# A nanobody against a DUF1488 protein: recognizing helices and their adjoining loops

A site made of helices and adjoining loops poses two chemical problems at once. Its nonpolar side chains need a partner of matching shape, while its exposed backbone needs hydrogen bonds to replace those it gives up with water. Here such a site belongs to a DUF1488 family protein from an unclassified Novosphingobium, and the binder is a nanobody. All structures and outcomes below are computed predictions, untested by experiment.

Target sequence: MKVRILGPGEYDRHEEEVRFFATVGRTQTSVTVTAHALFIVSQAMGFSTSDPLVAYAAGGKLLELVVASLIEENVEIQPTYMVTYRDVLRFTGVEPSLPHVPKPWKPL

Starting nanobody: QVQLQESGGGLVQPGGSLRLSCAASGTFFGFISAGWYRQAPGKERELVASIFLGGGTIYAESVEGRFTISRDNVKNTLYLQMNSLKPEDTAMYYCRDNITQSWGQGTQVTVSS

The two are predicted to dock like this:
């Protein structure tokens, strides 16, 4: 299943999430990814950042794979999806290993 | 503690092929999430290819269609098959295990007439 992420994403400071749209064929869905999930994305891609939008932009190809795995869990494409750190951990096997760094990250 | 060692680099003509290997030693649970990176002189290290637990792969745009990442966890080895090599592929190539965040020492690939 091929997923394409659209646009630069929109950061919600209060929820500490990035919201974006993704397409699967002709169908569009709304996706939210937590800042904590984006931190794991950055670690799995071999870079480090405390800025969720930087992680979102640089980690987009991995994020597409994770979103595709979530969509494949259901028979029908849902109107919204949420990507948590557990989803990224389950897909990559990468746990957070830098205890010193990002302060604004929230657990799910 | 894990140690990673790359091999298979060398001098090759444009259009040639090489296969890089990364062997793990020490306490290691297999290449679950891992990648290949490269650094040319005067440039920053860049991602070349990654492979993840779910089997998905990512490639840098400049190598897509020419390079293939794979793993053999019976042999605890990560591979990078490089075909249709170009002079701009000249770099030191490093493997990284994303789980332990360990890096190898690097193997030189030189593509030149």
């Amino acid at each position: 299943m091929k997923v394409r992420i659209l646009g630069p994403g929109e950061y919600d400071r209060h929820e500490e999430e990035v919201r974006f749209f993704a397409t699967v064929g002709r169908t569009q869905t709304s996706v939210t990814v937590t800042a904590h999930a984006l931190f794991i994305v950055s670690q799995a891609m071999g870079f480090s950042t405390s800025d969720p939008l930087v992680a979102y932009a640089a980690g987009g190809k991995l994020l597409e794979l994770v979103v595709a795995s979530l969509i494949e869990e259901n028979v029908e494409i849902q109107p919204t999806y949420m990507v948590t750190y557990r989803d990224v951990l389950r897909f990559t096997g990468v746990e957070p290993s830098l205890p010193h760094v990002p302060k604004p990250w929230k657990p799910l | 503690q894990v140690q990673l060692q790359e091999s298979g680099g060398g001098l090759v003509q444009p259009g040639g092929s090489l296969r890089l290997s990364c062997a793990a030693s020490g306490t290691f649970f297999g290449f679950i999430s891992a990648g290949w990176y490269r650094q040319a002189p005067g440039k920053e290290r860049e991602l070349v290819a990654s492979i993840f637990l779910g089997g998905g792969t990512i490639y840098a745009e400049s190598v897509e269609g020419r390079f293939t990442i794979s793993r053999d966890n019976v042999k605890n080895t990560l591979y990078l098959q490089m075909n249709s090599l170009k002079p701009e592929d000249t770099a030191m190539y490093y493997c990284r295990d994303n789980i332990t965040q360990s890096w190898g020492q690097g193997t030189q690939v030189t593509v030149s007439s």

Residues are numbered sequentially along each chain, not by an antibody convention.

In the starting model, the binder's CDR2 loop lays Phe52 against target Leu62, Leu65, Phe91 and Thr92, and Ile58 against target Met45, Lys61, Leu62 and Leu65. Binder Ser33 in CDR1, Tyr37 in the framework, and Arg96 and Asn98 in CDR3 hydrogen-bond to the target's backbone. Each trial changes the current lead, the best design so far, and is judged against it.

## Trial 1: Phe52 to Tyr and Tyr59 to Trp

Changing Phe52 to Tyr and Tyr59 to Trp is expected to hurt greatly, so the starting design remains the current lead. Phe52 sits among target Leu62, Leu65, Phe91 and Thr92, whereas Tyr59 only grazes target Lys61. The variant cannot be placed reliably on the target. A hydroxyl may be costly in the largely nonpolar surroundings of position 52, but the two changes are not separated.

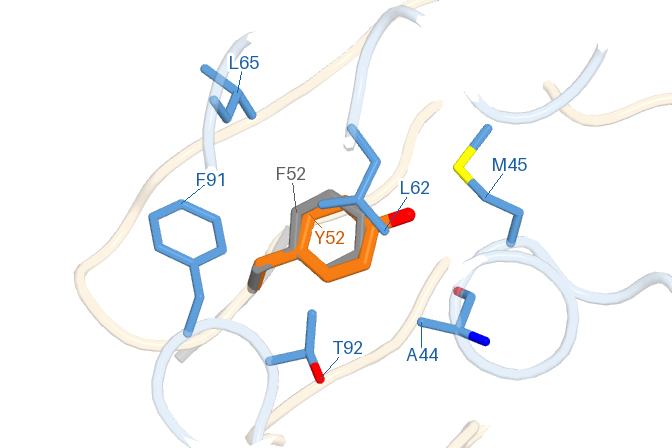
Phe52 to Tyr, overlaid on the earlier pose, with the old side chain gray, the new one orange and target residues, including Leu62, Leu65 and Phe91, blue. Here and below, any dashes link polar atoms that lie close in one sampled model; some don't hold up in repeat predictions, and the text doesn't count them.

## Trial 2: Leu53 to Phe and Ile99 to Phe

With Leu53 and Ile99 both changed to Phe, the design is far inferior by the score and is dropped. Leu53 rests on target Thr92 and shares a backbone hydrogen bond with target Phe91, while Ile99 lies against target Gly93 and Val94. No dependable pose emerges, perhaps because one or both rigid rings fit poorly so near the target's main chain.

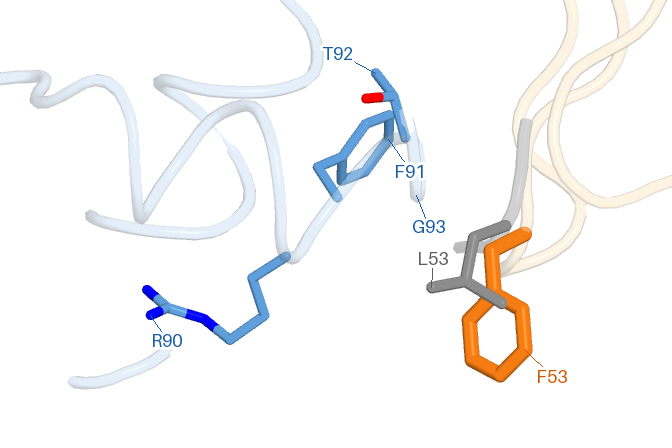
Leu53 to Phe, overlaid on the earlier pose beside target Phe91 and Thr92.

## Trial 3: Gln101 to Arg

Gln101 to Arg underperforms in silico and is not kept. Glutamine hydrogen-bonds to target Ser97, and the arginine variant's placement is uncertain. A longer, positively charged side chain may be a poorer match for that small polar partner.

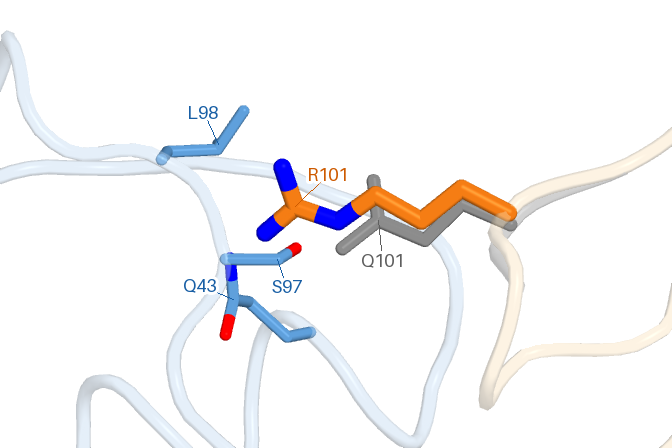
Gln101 to Arg, overlaid on the earlier pose near target Gln43, Ser97 and Leu98.

## Trial 4: Gly56 to Trp and Gln101 to Ser

Gly56 to Trp with Gln101 to Ser underperforms badly in silico, and the current lead stands. Gly56 just brushes target Leu65 and Phe91, and Gln101 reaches target Ser97. The new contacts cannot be trusted, but an indole could crowd CDR2, and serine may be too short to preserve the hydrogen bond.

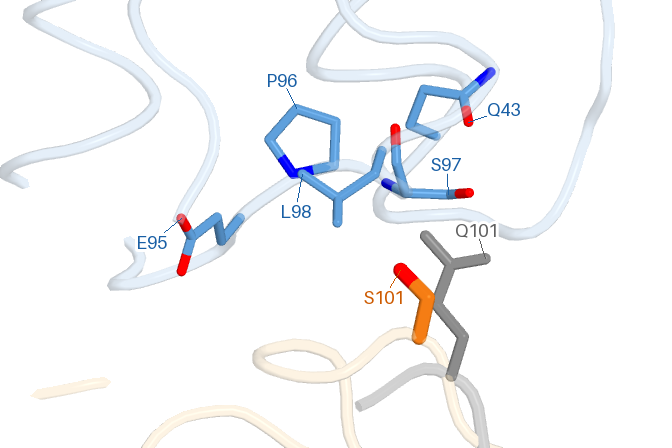
Gln101 to Ser, with target Gln43, Glu95 and Ser97.

## Trial 5: Thr57 to Ser and Ile99 to Met

By the score, Thr57 to Ser plus Ile99 to Met is much inferior, and neither is retained. Thr57 has only marginal contact with target Leu65, while Ile99 meets target Gly93 and Val94. Both changes remove a β-branch and might loosen their loops. With no reliable model of the variant, the contacts do not explain so large a loss.

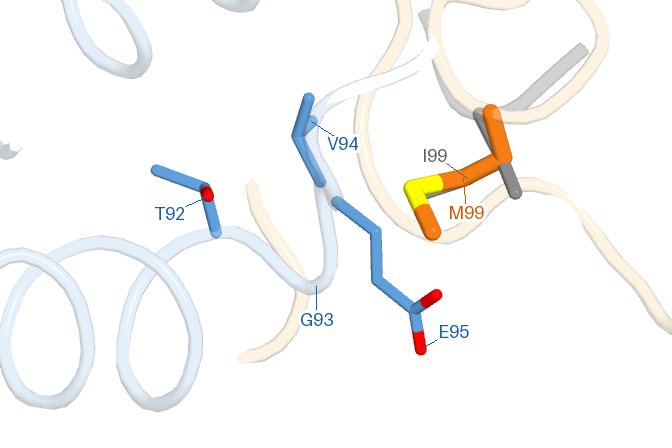
Ile99 to Met, overlaid on the earlier pose beside target Gly93, Val94 and Glu95.

## Trial 6: Gly54 to Leu and Gly56 to Phe

Gly54 to Leu and Gly56 to Phe are together expected to hurt severely, so both glycines stay. Gly54 makes a main-chain hydrogen bond with target Phe91, and Gly56 skims that residue and target Leu65. The variant finds no convincing orientation. Glycine permits tight turns and close approaches, and at least one of these positions may depend on that freedom.

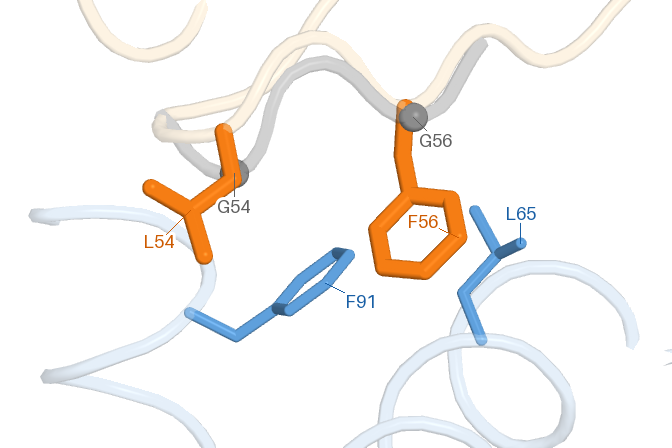
Gly54 to Leu and Gly56 to Phe, overlaid on the earlier pose near target Leu65 and Phe91.

## Trial 7: Phe52 to Ile and Gln101 to Ser

The design carrying Phe52 to Ile and Gln101 to Ser is far inferior by the score and is set aside. Its pose is unresolved, but isoleucine probably cannot span target Leu62, Leu65, Phe91 and Thr92 as the flat ring does. Serine, which may miss target Ser97, also features in the loss in trial 4, so isoleucine cannot take sole blame.

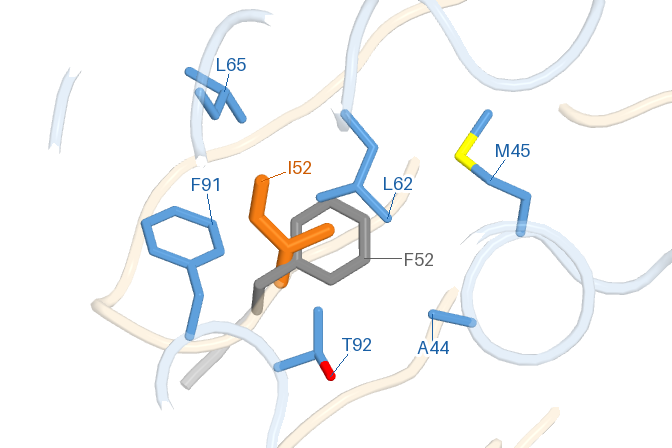
Phe52 to Ile, overlaid on the earlier pose among target Leu62, Leu65, Phe91 and Thr92.

## Trial 8: Ser33 to Leu and Asn98 to Val

In silico, Ser33 to Leu with Asn98 to Val underperforms by a wide margin and is discarded. Ser33 and Asn98 hydrogen-bond to the target backbone at Thr92 and Ala44, respectively. Hydrocarbon side chains cannot do this. Covering backbone groups without offering them a partner is costly, which may be why no credible complex is predicted.

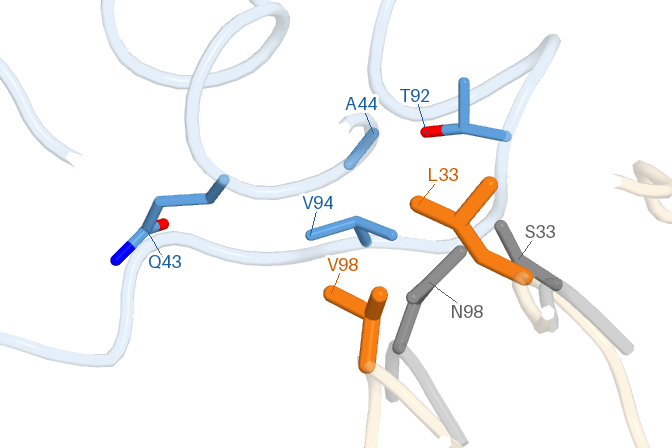
Ser33 to Leu and Asn98 to Val, overlaid on the earlier pose near target Ala44, Thr92 and Val94.

## Trial 9: Ile58 to Thr and Gln101 to Glu

Ile58 to Thr combined with Gln101 to Glu is expected to hurt substantially, leaving the current lead in place. The variant's contacts are uncertain. Threonine offers less nonpolar surface to target Met45, Lys61, Leu62 and Leu65, and glutamate replaces the neutral amide beside target Ser97 with a charge. Either could account for the loss.

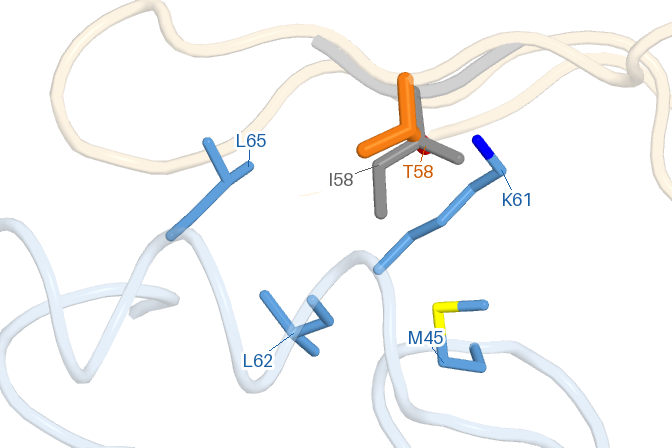
Ile58 to Thr, overlaid on the earlier pose against target Met45, Lys61, Leu62 and Leu65.

## Trial 10: Phe31 to Gly and Leu53 to Ala

Trimming Phe31 to Gly and Leu53 to Ala is inferior by the score, and neither change carries forward. Phe31 has no consistent target contact, though it might help shape CDR1. Alanine could keep the backbone bond from position 53 to target Phe91 but would probably cover less of target Thr92. The pose is too doubtful to distinguish these effects.

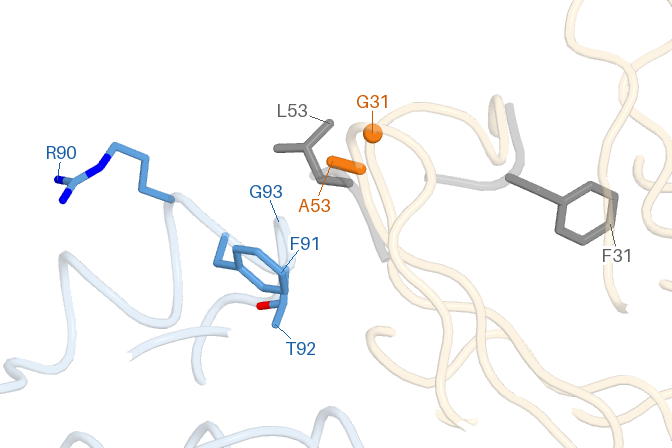
Phe31 to Gly and Leu53 to Ala, overlaid on the earlier pose with target Phe91, Thr92 and Gly93.

## Trial 11: Tyr59 to Trp and Ile99 to Arg

Tyr59 to Trp with Ile99 to Arg strongly outperforms in silico and becomes the current lead. Where isoleucine lies against target Gly93 and Val94, Arg99 contacts Gly93 and Glu95, forming both a salt bridge and a main-chain hydrogen bond with the glutamate. Position 59 goes from grazing target Lys61 to bonding with it through the binder's backbone.

Elsewhere, binder Tyr37 settles against target Met45, and binder Arg96 gains a hydrogen bond to the backbone of target Ala44. The bonds from binder Asn98 to target Ala44 and from binder Gln101 to target Ser97 disappear. Charge pairing is a plausible source of the gain, although neither change is tested alone. Since Trp59 is acceptable here, Tyr52 becomes the likelier culprit in trial 1.

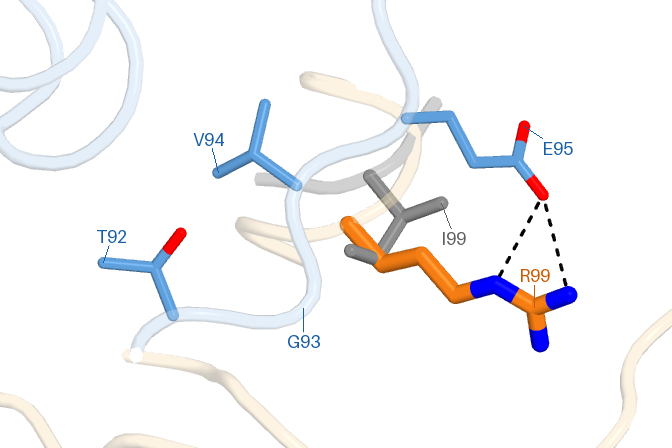
Ile99 to Arg, beside target Gly93, Val94 and Glu95.

## Trial 12: Gly54 to Met

Gly54 to Met is expected to help, and it joins the current lead. The backbone bond to target Phe91 survives, and the new side chain lies against target Arg90 and Phe91. Binder Phe52 also picks up contact with target Ala44. Flexible, unbranched methionine probably adds buried surface without straining the loop. Glycine is thus dispensable here, and the loss in trial 6 may reflect leucine's branching or the change at position 56.

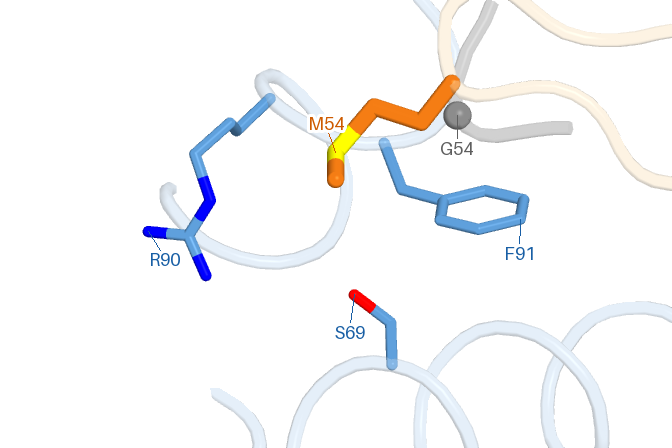
Gly54 to Met, with target Ser69, Arg90 and Phe91.

## Trial 13: Gly56 to Met and Ile58 to Tyr

Gly56 to Met and Ile58 to Tyr give a design that is far inferior by the score and goes no further. In the current lead, Gly56 lightly touches target Leu65, and Ile58 fits against target Met45, Lys61 and Leu65. The variant has no well-defined pose, possibly because of crowding. Every replacement of Gly56 so far accompanies a large loss, though always alongside another change.

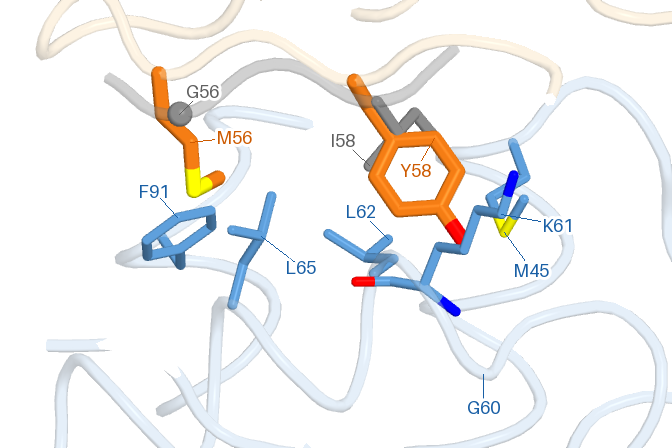
Gly56 to Met and Ile58 to Tyr, overlaid on the earlier pose near target Met45, Lys61 and Leu65.

## Trial 14: Ser33 to Gly and Arg96 to Asn

Ser33 to Gly with Arg96 to Asn underperforms heavily in silico and is rejected. Ser33 bonds to the backbone of target Thr92, while Arg96 bonds to that of target Gln43 and Ala44 and rests on Gly46. Glycine has no hydroxyl and asparagine has much less reach than arginine, so both attachments may weaken. No trustworthy pose is available to confirm this.

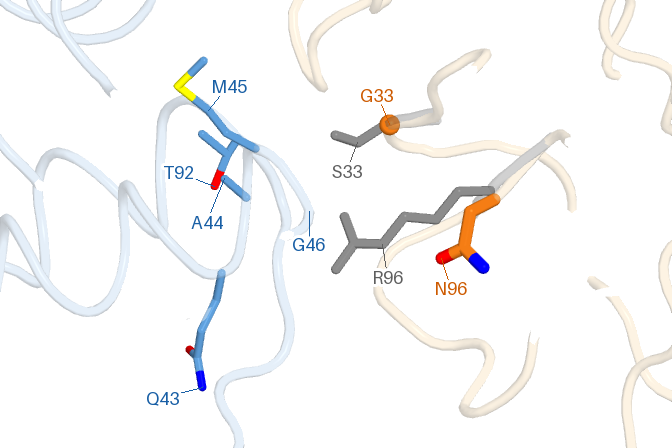
Ser33 to Gly and Arg96 to Asn, overlaid on the earlier pose with target Gln43, Ala44, Gly46 and Thr92.

## Trial 15: Arg96 to Lys and Arg99 to Tyr

Changing Arg96 to Lys and Arg99 to Tyr is expected to hurt greatly, so both arginines remain. The variant's placement is unclear. Lysine keeps the charge but lacks the broad guanidinium group suited to bridging the backbone of target Gln43 and Ala44, and tyrosine cannot form the salt bridge with target Glu95. Either deficit may matter.

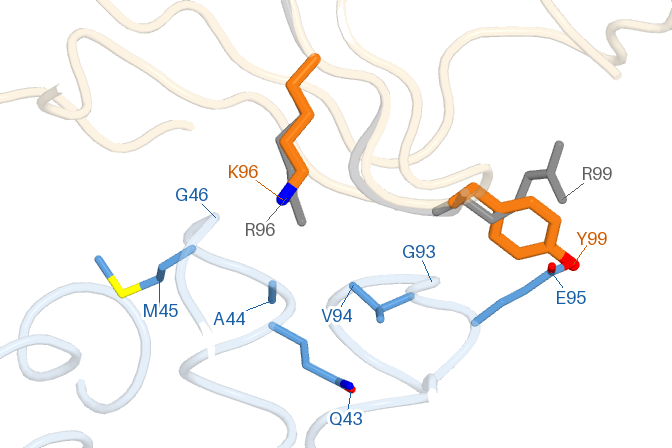
Arg96 to Lys and Arg99 to Tyr, overlaid on the earlier pose near target Gln43, Ala44 and Glu95.

## Trial 16: Phe52 to Gln

On its own, Phe52 to Gln is far inferior by the score and is not adopted. The phenyl ring contacts target Ala44, Leu62, Leu65, Phe91 and Thr92, linking three helical stretches. With glutamine, no reliable complex is predicted. A flexible polar amide probably neither fills this space nor recovers the cost of leaving water.

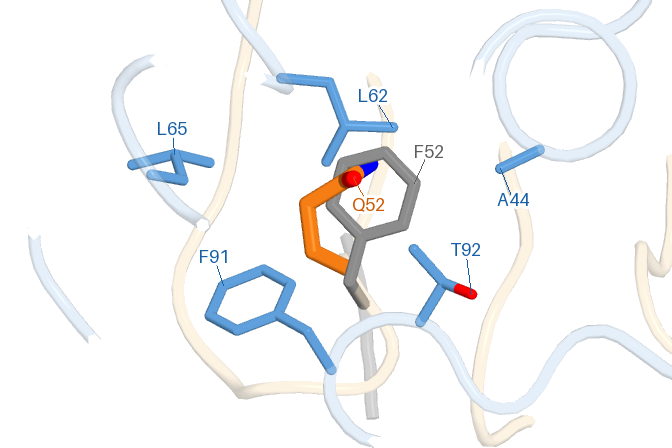
Phe52 to Gln, overlaid on the earlier pose among target Ala44, Leu62, Leu65 and Phe91.

## Trial 17: Ser33 to Asn and Leu53 to Gln

Ser33 to Asn with Leu53 to Gln is superior by the score, and both enter the current lead. Position 33 trades its hydrogen bond to the backbone of target Thr92 for one to that of Ala44, and nestles against target Ala44, Thr92 and Val94. Gln53 retains leucine's main-chain bonds with target Phe91 and Thr92 and its packing against Thr92 and Gly93, while adding a bond to the backbone of target Arg90.

The pose shifts as well. Binder Arg96 loses its bonds to target Gln43 and Ala44, and binder Asn98 regains its bond to Ala44. Binder Arg99 gives up its main-chain bond with target Glu95 and gains a bond to the backbone of target Gly93. The new amides appear to suit the exposed backbone, but their separate contributions are unknown.

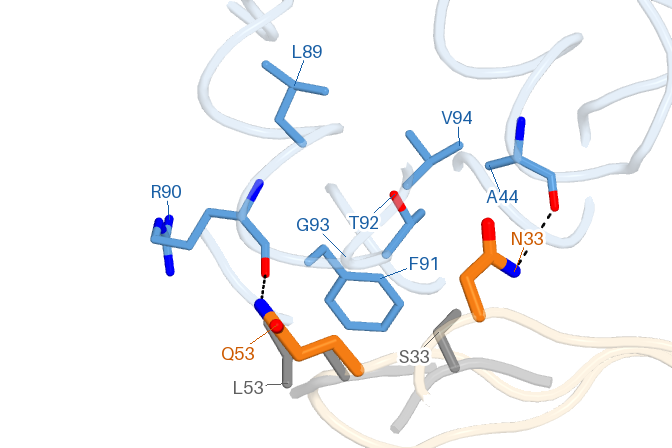
Ser33 to Asn and Leu53 to Gln, with target Ala44, Arg90, Thr92 and Val94.

## Trial 18: Phe52 to Trp

Phe52 to Trp underperforms sharply in silico, and phenylalanine is retained. Tryptophan is also aromatic, yet the variant has no dependable pose. The space bounded by target Ala44, Leu62, Leu65, Phe91 and Thr92 seems to select for size and shape as well as nonpolar character.

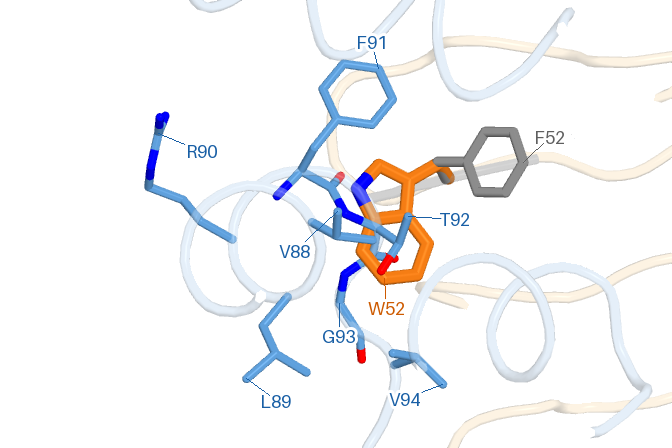
Phe52 to Trp, overlaid on the earlier pose near target Val88, Phe91 and Thr92.

## The final design

The best design overall comes from trial 17 and is far superior to the start by the score, with a confidently predicted interface. It carries Ser33 to Asn, Leu53 to Gln, Gly54 to Met, Tyr59 to Trp and Ile99 to Arg.

Final sequence: QVQLQESGGGLVQPGGSLRLSCAASGTFFGFINAGWYRQAPGKERELVASIFQMGGTIWAESVEGRFTISRDNVKNTLYLQMNSLKPEDTAMYYCRDNRTQSWGQGTQVTVSS

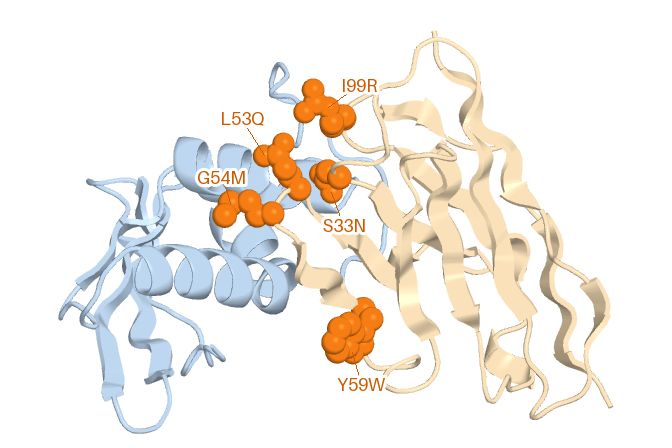
The final complex, with the target pale blue, the binder pale orange and the side chains that differ from the start as orange spheres.

## What this target wants from a binder

The predictions favor a closely fitted nonpolar center. Binder Phe52 lies among the target's helices, flanked by Ile58 against target Met45 and Lys61 and by flexible Met54 against target Arg90 and Phe91. The evidence is clearest at positions 52 and 54, where changes are tested singly.

Around that center, the models favor side chains that hydrogen-bond to the target's backbone: binder Asn33 and Asn98 to target Ala44, binder Tyr37 to target Met45, and binder Gln53 to target Arg90. The binder's own backbone engages target Phe91 from positions 53 and 54, and target Lys61 from Trp59. Arginine appears suited to position 99, where it pairs with target Glu95, and to position 96, over target Gly46.

The predictions argue against a polar or larger residue at binder position 52 and against arginine at 101. More tentatively, because the evidence comes from paired changes, they discourage bulk at 56, threonine or tyrosine at 58, purely nonpolar side chains at 33 and 98, shorter ones at 96, and aromatic rings at 99.